# Redesigning a minibinder against a Photobacterium thioredoxin-like protein

The target is a thioredoxin-like fold domain-containing protein from Photobacterium, possibly just one domain of it: MIKKKITATLFASMFLFPCLSVNAESGGNTHSILQTTKSTALQQVLTSFGDIAIKIPADDKETNSIVMLYDNQCKYCNEFLMNIPTLTSNGITVYVMPFLNHGVYTPESKSMYLAWSTSKPLTSLLSKQFPSQPDPKIAERIFEFTKYAQNQLNVTKTPYLLLENGEFIDGLVSPYNLITYLKSAS

The starting design is a 66-residue minibinder: SLLSPEDRRAFREFLRDAFGLDVSDDDESEWRRRWRDRYGDDPRDKLREYRRERDRRNGRDPDDDD

In silico complex, binder last:
Amino acid sequence: MIKKKITATLFASMFLFPCLSVNAESGGNTHSILQTTKSTALQQVLTSFGDIAIKIPADDKETNSIVMLYDNQCKYCNEFLMNIPTLTSNGITVYVMPFLNHGVYTPESKSMYLAWSTSKPLTSLLSKQFPSQPDPKIAERIFEFTKYAQNQLNVTKTPYLLLENGEFIDGLVSPYNLITYLKSAS
Amino acid sequence: SLLSPEDRRAFREFLRDAFGLDVSDDDESEWRRRWRDRYGDDPRDKLREYRRERDRRNGRDPDDDD
Repeated sequence: MIKKKITATLFASMFLFPCLSVNAESGGNTHSILQTTKSTALQQVLTSFGDIAIKIPADDKETNSIVMLYDNQCKYCNEFLMNIPTLTSNGITVYVMPFLNHGVYTPESKSMYLAWSTSKPLTSLLSKQFPSQPDPKIAERIFEFTKYAQNQLNVTKTPYLLLENGEFIDGLVSPYNLITYLKSAS
Repeated sequence: SLLSPEDRRAFREFLRDAFGLDVSDDDESEWRRRWRDRYGDDPRDKLREYRRERDRRNGRDPDDDD
């Protein structure tokens, strides 16, 4: 899989990034052709790990969807969460994936394992109400997804967004700039 | 599982050490039953509340910040 990188900043300048035009070896459009004939990273994640995804649906008619890799130890991830109501009111469904980029064996990671073992993981995190024990299979799935995202998707920063067009955004982006970009890129 | 045997063993040791849990290679039918309709999480009202509280602490008027 060839990864397209769009680095997000705190400014709208993120939307001035050209999609990387990968002149892979011989073909100019070879990566574009491969993108159209292969499932996107968004599709791969939802197919293989949708069982631990939190779907927050668009308020009315869905026009776009994204996958957001969420790390509770990242302040910018928590800032992005607060933008989700703005996204869903604009037709964007958000799938939140648990992703432990700051460590899978840390005390802080325990909250993610515990929260995802409830029926309402994000609500559990936000209210700081946790069960005493995780479901060990859910914890193992979160660990497995974290390894997958790091090793197969080469994710190094959060928040990290997977888009329907096969592109990604790494870093915090304003909700209005994201909405504009998704509408124009679809 | 997409985990190597080594990674799986290390993580299960972590679960034992951190939570006192022993993980078995058990019973996929019981596991699949637990996963059906597992997440009915809609945190949007809490997220709106937290955004308003943050804005209050920062001296901003609460508004519909779409």

The binder's first helix lies against the target's Y105, Y113, A139 and F143. A long loop crosses target P134 to I138, and the second helix reaches target I56, P85, L122 and L126. Every structure and effect on binding here is computed by a predictive model, not measured.

Each round alters the best design so far. Swapped residues always belong to the binder.

## Round 1: F19W/D41M/D65W

F19, in the first helix, touches target K110, L114 and P134. D41, in the second, hydrogen-bonds to target L122 and T123, while D65 has no lasting contact. The short version for these swaps: likely no change in binding.

The binder shifts, W19 adds target Y113, and M41 lets go. Gains and losses may cancel, and the starting design stays.

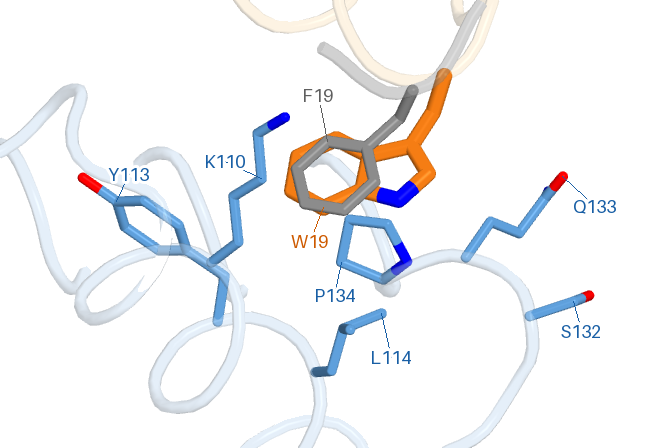
F19W near target K110, Y113, L114 and P134, with the old side chain gray, the new one orange and target residues blue. Throughout, dashed lines are the polar contacts of just the one model drawn; only those that persist from model to model count as bonds in the text.

## Round 2: D7E

D7, in the first helix, rests against target F143. With D7E, affinity for the target will probably increase.

E7 forms a salt bridge with target K147, plausibly because the extra methylene brings its carboxylate within reach. The swap is kept.

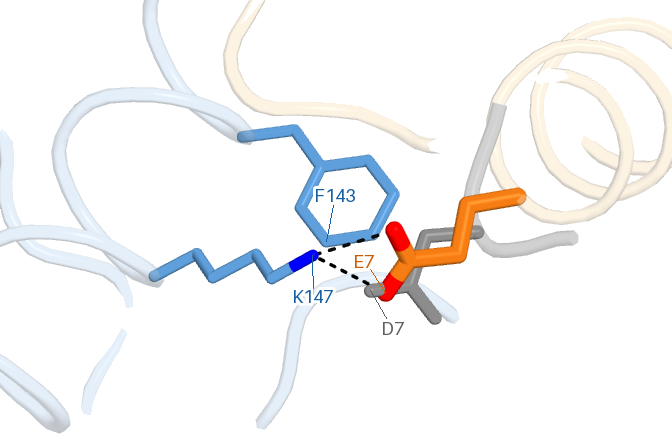
D7E beside target F143 and K147.

## Round 3: R51T

The binder's R51, in the second helix, lies against target M82 and hydrogen-bonds to T86. R51T: a much worse binder, by prediction.

The model can no longer place the binder reliably. Threonine is probably too short to replace arginine's contacts and is less suited to a helix. R51 stays.

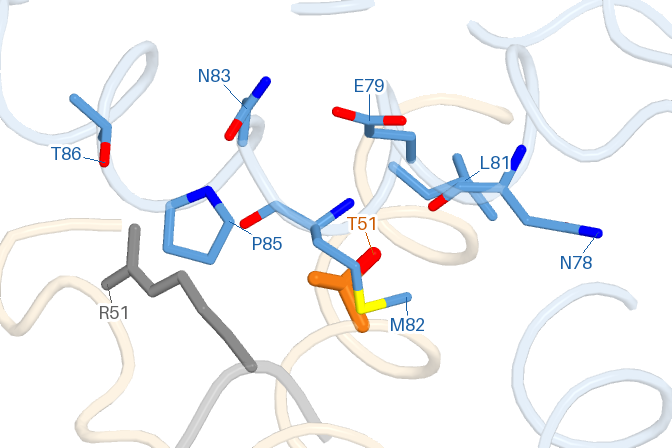
R51T laid onto the earlier pose, near target M82, P85 and T86.

## Round 4: A18I

A18, in the first helix, hydrogen-bonds through its backbone to target K110. The short version for A18I: likely worse binding.

I18 touches target P107 and K110, but the hydrogen bond goes, and binder F14 loses target Y113. The branched side chain may push the helix out of position, and the swap is dropped.

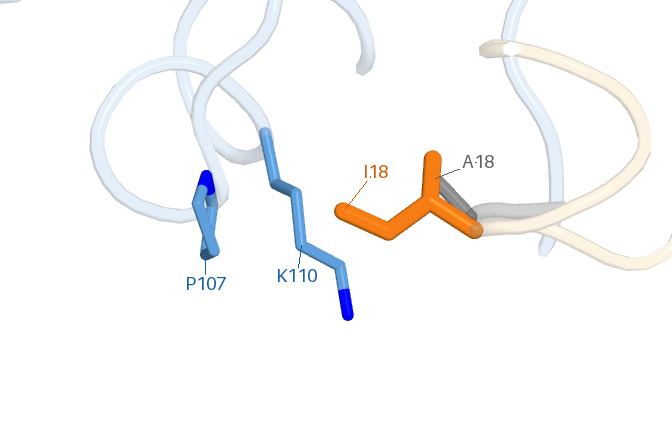
A18I beside target P107 and K110.

## Round 5: Y39L/R44M/L47F

In the second helix, Y39 touches target I52, I54, W116 and P121. R44 forms a salt bridge with target D59, and L47 meets target L81, M82, P85 and L126. With these swaps, affinity will probably decrease.

No dependable binding geometry emerges. Losing the salt bridge or crowding position 47 could contribute, but the effects cannot be separated. None is kept.

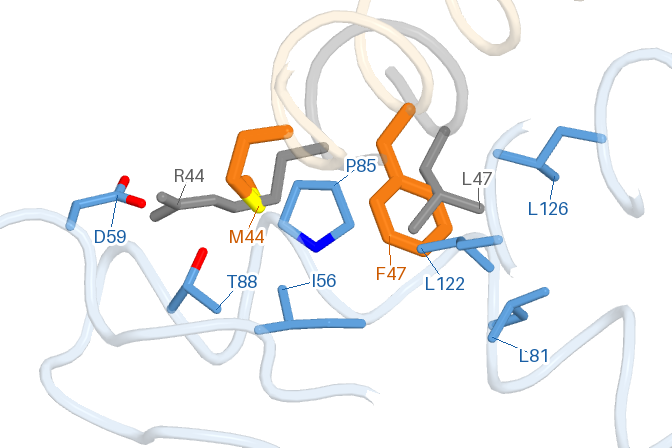
L47F and R44M among target I56, D59, P85 and L126.

## Round 6: F19E

F19 sits against target K110, Y113, L114 and P134. F19E: a far worse binder in the model.

The binder's placement becomes uncertain. Despite the nearby lysine, this patch is largely nonpolar, and it probably accommodates a ring much better than a carboxylate. F19 stays.

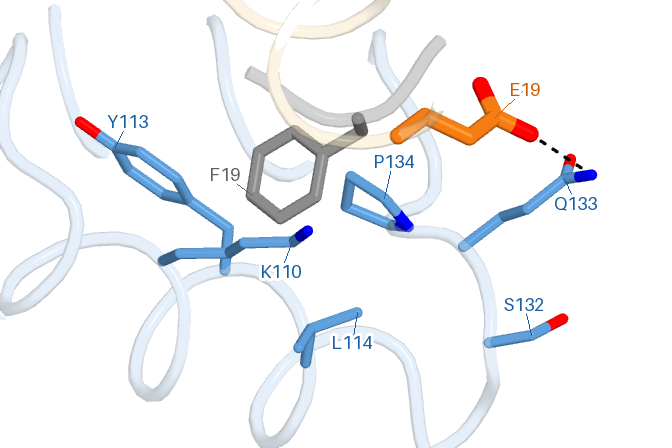
F19E near target K110, Y113, L114 and P134.

## Round 7: F11Y/R48K

F11, in the first helix, is surrounded by target Y105, Y113, A139, E140 and F143. R48, in the second, touches target P85. The short version for this pair: likely much worse binding.

The model finds no convincing complex. A hydroxyl may fit poorly in F11's enclosed site, although R48K could also contribute. Both are dropped.

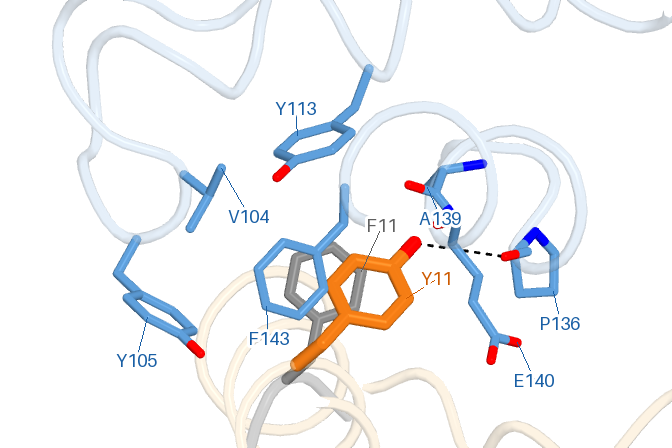
F11Y among target Y105, Y113, A139 and F143.

## Round 8: F14Y/R38A/Y39D

F14, in the first helix, touches target Y105 and Y113. R38 and Y39 hydrogen-bond to the backbone of target S117 and W116, respectively. With these swaps, affinity will probably rise.

Y14 keeps the ring contacts and adds a hydrogen bond to the backbone of target T106. A38 leaves the interface, and D39 only grazes target K120. The new bond is a plausible source of the gain, though it is not tested alone. All three swaps carry forward.

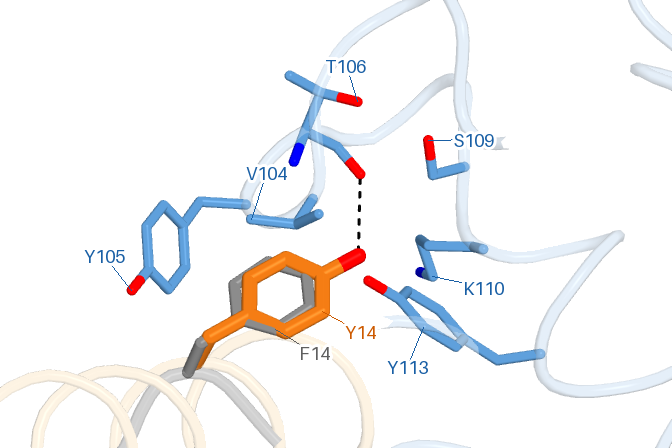
F14Y beside target Y105, T106 and Y113.

## Round 9: L47F

L47 now nestles among target I56, L81, I84, P85, L122 and L126. L47F: a predicted weaker binder.

F47 loses target I56 and L81, and binder R44 loses its hydrogen bond to target P57. The rigid ring seems to fit this hollow less well than leucine, which stays.

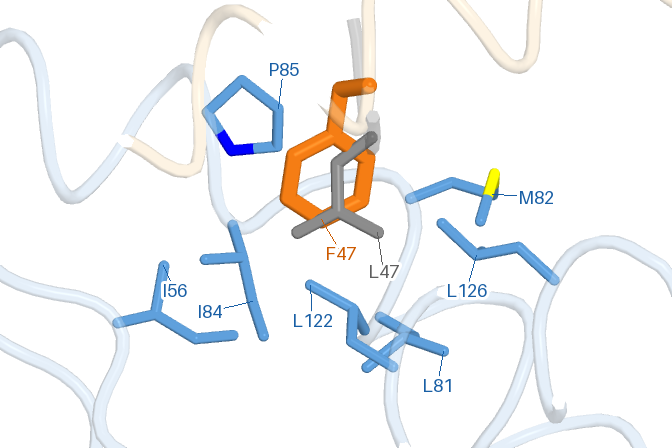
L47F among target I56, L81, P85, L122 and L126.

## Round 10: L21I/E28D/R36D

All three positions lie in the long loop. L21 covers target Q133, P134 and P136, E28 has no steady partner, and R36 brushes target S119. The short version for these swaps: likely better binding.

I21 keeps the same partners, D28 just reaches target K137, and D36 makes no lasting contact. Nearby, binder D27 gains a salt bridge to target K137, and the backbones of D27 and S29 hydrogen-bond to that lysine. The gain may come from the loop settling differently, and the set is kept.

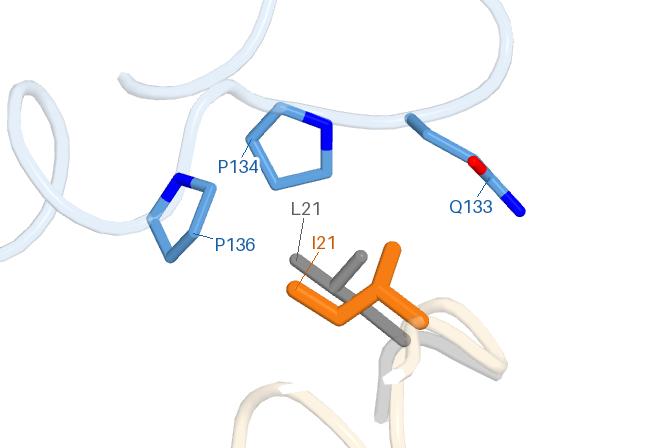
L21I against target Q133, P134 and P136.

## Round 11: W31Y/P43A

W31, in the loop, touches target D51, K137 and I138. P43, in the second helix, touches target I56. Given these swaps, affinity is expected to increase.

Y31 keeps those contacts and hydrogen-bonds to the backbone of target D51. A43 meets target L122, and binder D42 gains a salt bridge to target K120. Either the hydroxyl or a helix freed of proline could help. Both swaps are kept.

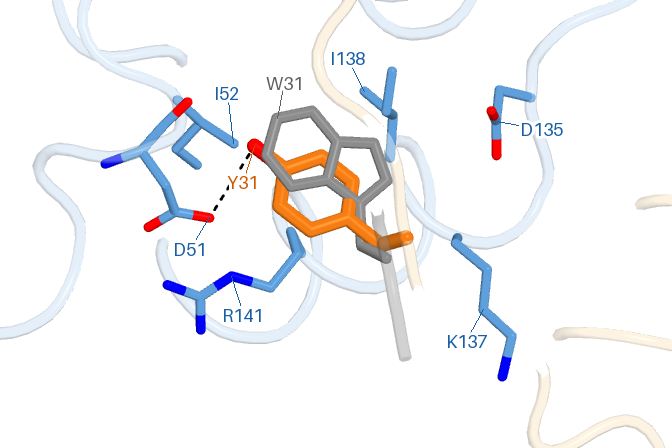
W31Y beside target D51, K137 and I138.

## Round 12: F11T/D42E/R48K

F11 fills the site between target V104, Y105, Y113 and F143. D42 and R48 form salt bridges with target K120 and D59, respectively. F11T/D42E/R48K: a worse binder, as modelled.

E42 and K48 preserve their salt bridges. T11 hydrogen-bonds to target Y105 but gives up the ring's packing, which makes it the likeliest cause. The set is dropped.

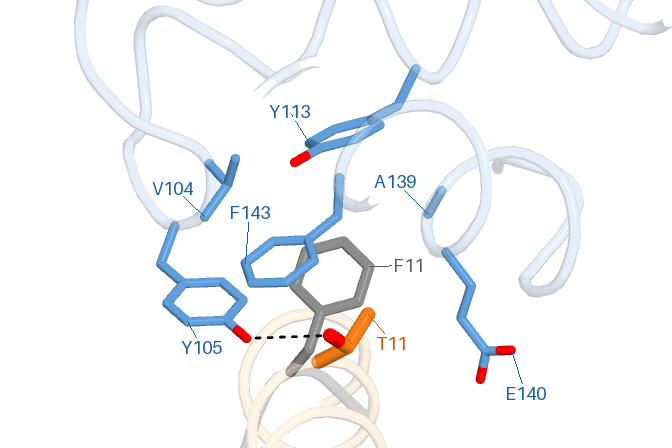
F11T near target V104, Y105, Y113 and F143.

## Round 13: R8T/Y14Q/W35I

R8, in the first helix, touches target E140 and lies near the like-charged K137. Y14 hydrogen-bonds to target T106, and W35, in the loop, covers target I52, W116, S119 and P121. The short version for these swaps: likely far worse binding.

T8 still touches target E140, while Q14 hydrogen-bonds to Y105 in place of T106. I35 loses target W116 and S119, and binder E7 loses its salt bridge. Removing two aromatic rings probably costs more than relieving the charge repulsion returns. None is kept.

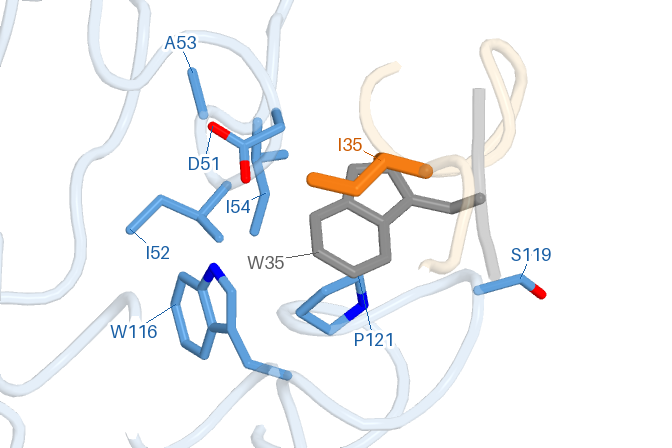
W35I near target I52, I54, W116 and P121.

## Round 14: F11Y/A18W/W35I

F11 occupies its site by target Y113 and F143, A18 hydrogen-bonds to target K110, and W35 lies against target W116 and P121. With these swaps, affinity will probably fall sharply.

The model cannot settle on a placement. Each position has already been changed in a variant predicted to bind worse, so no swap can be singled out. All are dropped.

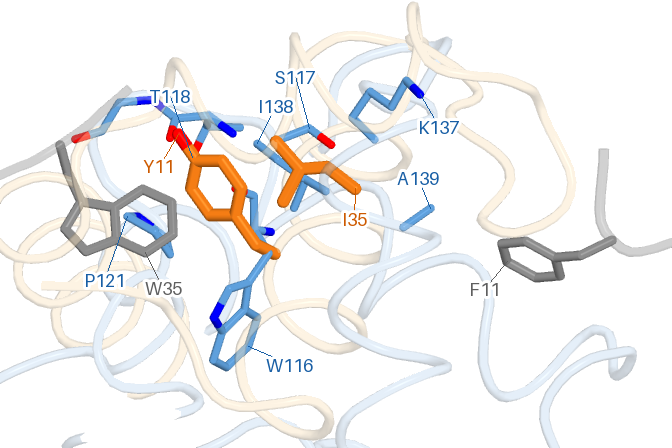
W35I and F11Y laid onto the earlier pose, with target W116, P121, I138 and A139.

## Round 15: L47Y

L47 contacts target L81, I84, P85, L122 and L126. L47Y: a poorer binder, by prediction.

Y47 hydrogen-bonds to the backbone of target L81 but loses I84 and L122, and binder R44 again loses its bond to target P57. As with phenylalanine, the ring appears to disturb the fit. L47 stays.

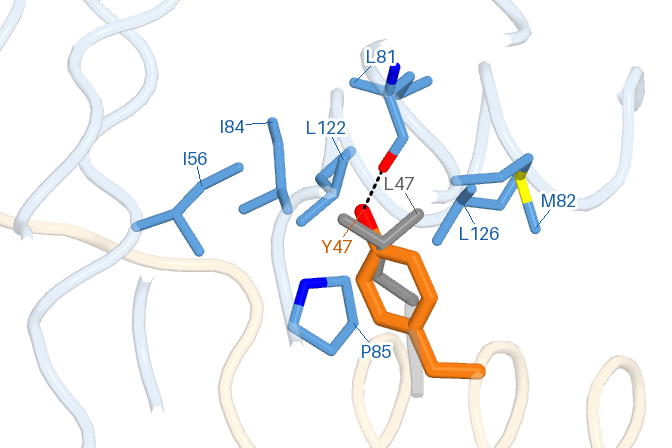
L47Y among target L81, M82, P85 and L126.

## Round 16: R32K/R34Q/A43V

In the loop, R32 skims target I138 and R34 touches target S119. A43 rests on target L122. The short version for these swaps: likely no change.

K32 and Q34 have no steady partners. V43 adds target T123 and L126, while binder L47 loses target I84 and L122, perhaps an even trade. The best design so far stands.

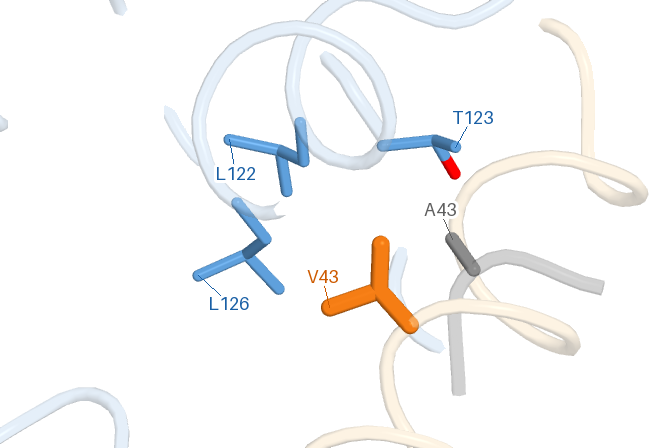
A43V beside target L122, T123 and L126.

## Round 17: D41E

D41 by now makes only glancing contact with target P57. With D41E, affinity will probably stay put.

E41 makes the same faint contact, so the extra length seems to find no partner. D41 stays.

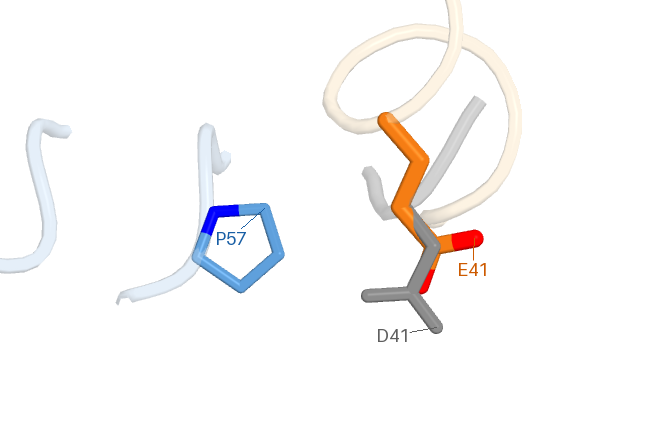
D41E near target P57.

## Round 18: Y50L

Y50, in the second helix, lies against target L126. Y50L: a better binder, according to the model.

L50 meets target M82 instead, and the backbone of binder D36 gains a hydrogen bond to target S119. Leucine may suit the flexible, nonpolar methionine, though the contacts do not fully explain the gain. The swap is kept.

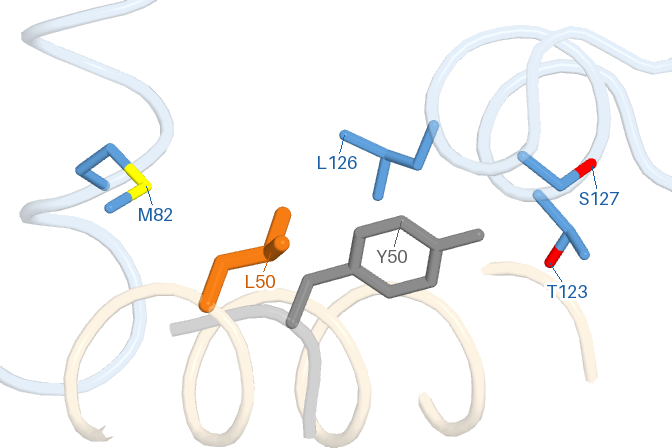
Y50L near target M82 and L126.

## The final design

The best design overall carries D7E, F14Y, L21I, E28D, W31Y, R36D, R38A, Y39D, P43A and Y50L. It is predicted to bind far better than the start, with a confidently modelled interface.

Its sequence is: SLLSPEERRAFREYLRDAFGIDVSDDDDSEYRRRWDDADGDDARDKLRELRRERDRRNGRDPDDDD

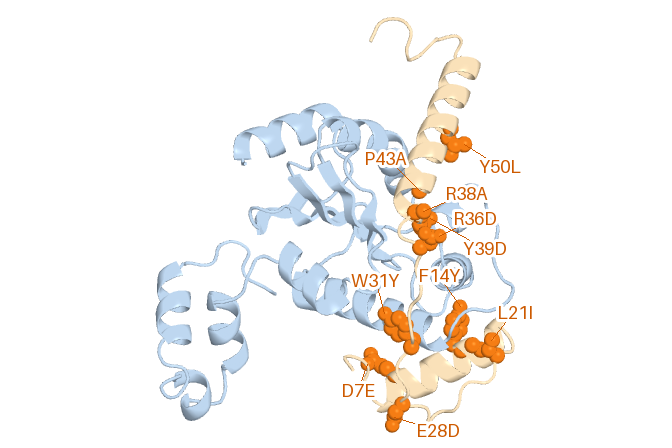
The final complex, with the target pale blue, the binder pale orange and side chains that differ from the start as orange spheres.

## What this target wants

Along the binder's first helix, the predictions favor phenylalanine at 11, amid target Y105, Y113 and F143, and an aromatic ring at 19, against target L114 and P134. They also favor glutamate at 7 to reach target K147, and alanine at 18. Tyrosine at 14, bonding to target T106, looks useful, though it arrived with other swaps.

The same caution applies in the loop, where the favored designs have tyrosine at 31 beside target D51 and acidic residues near target K137.

On the second helix, the predictions favor leucines at 47 and 50 for the nonpolar surface around target M82, P85 and L126, and arginine at 51 to reach target T86. The final model also pairs binder R44 and R48 with target D59, while binder D39 hydrogen-bonds to target L122 and T123, as D41 did at the start.

The predictions argue against isoleucine at 18, a negative charge at 19, rings at 47 and threonine at 51. Every variant that replaces F11 or W35 also fares worse, although always alongside other swaps. In these models, a new hydrogen bond looks most helpful when the packing around it survives.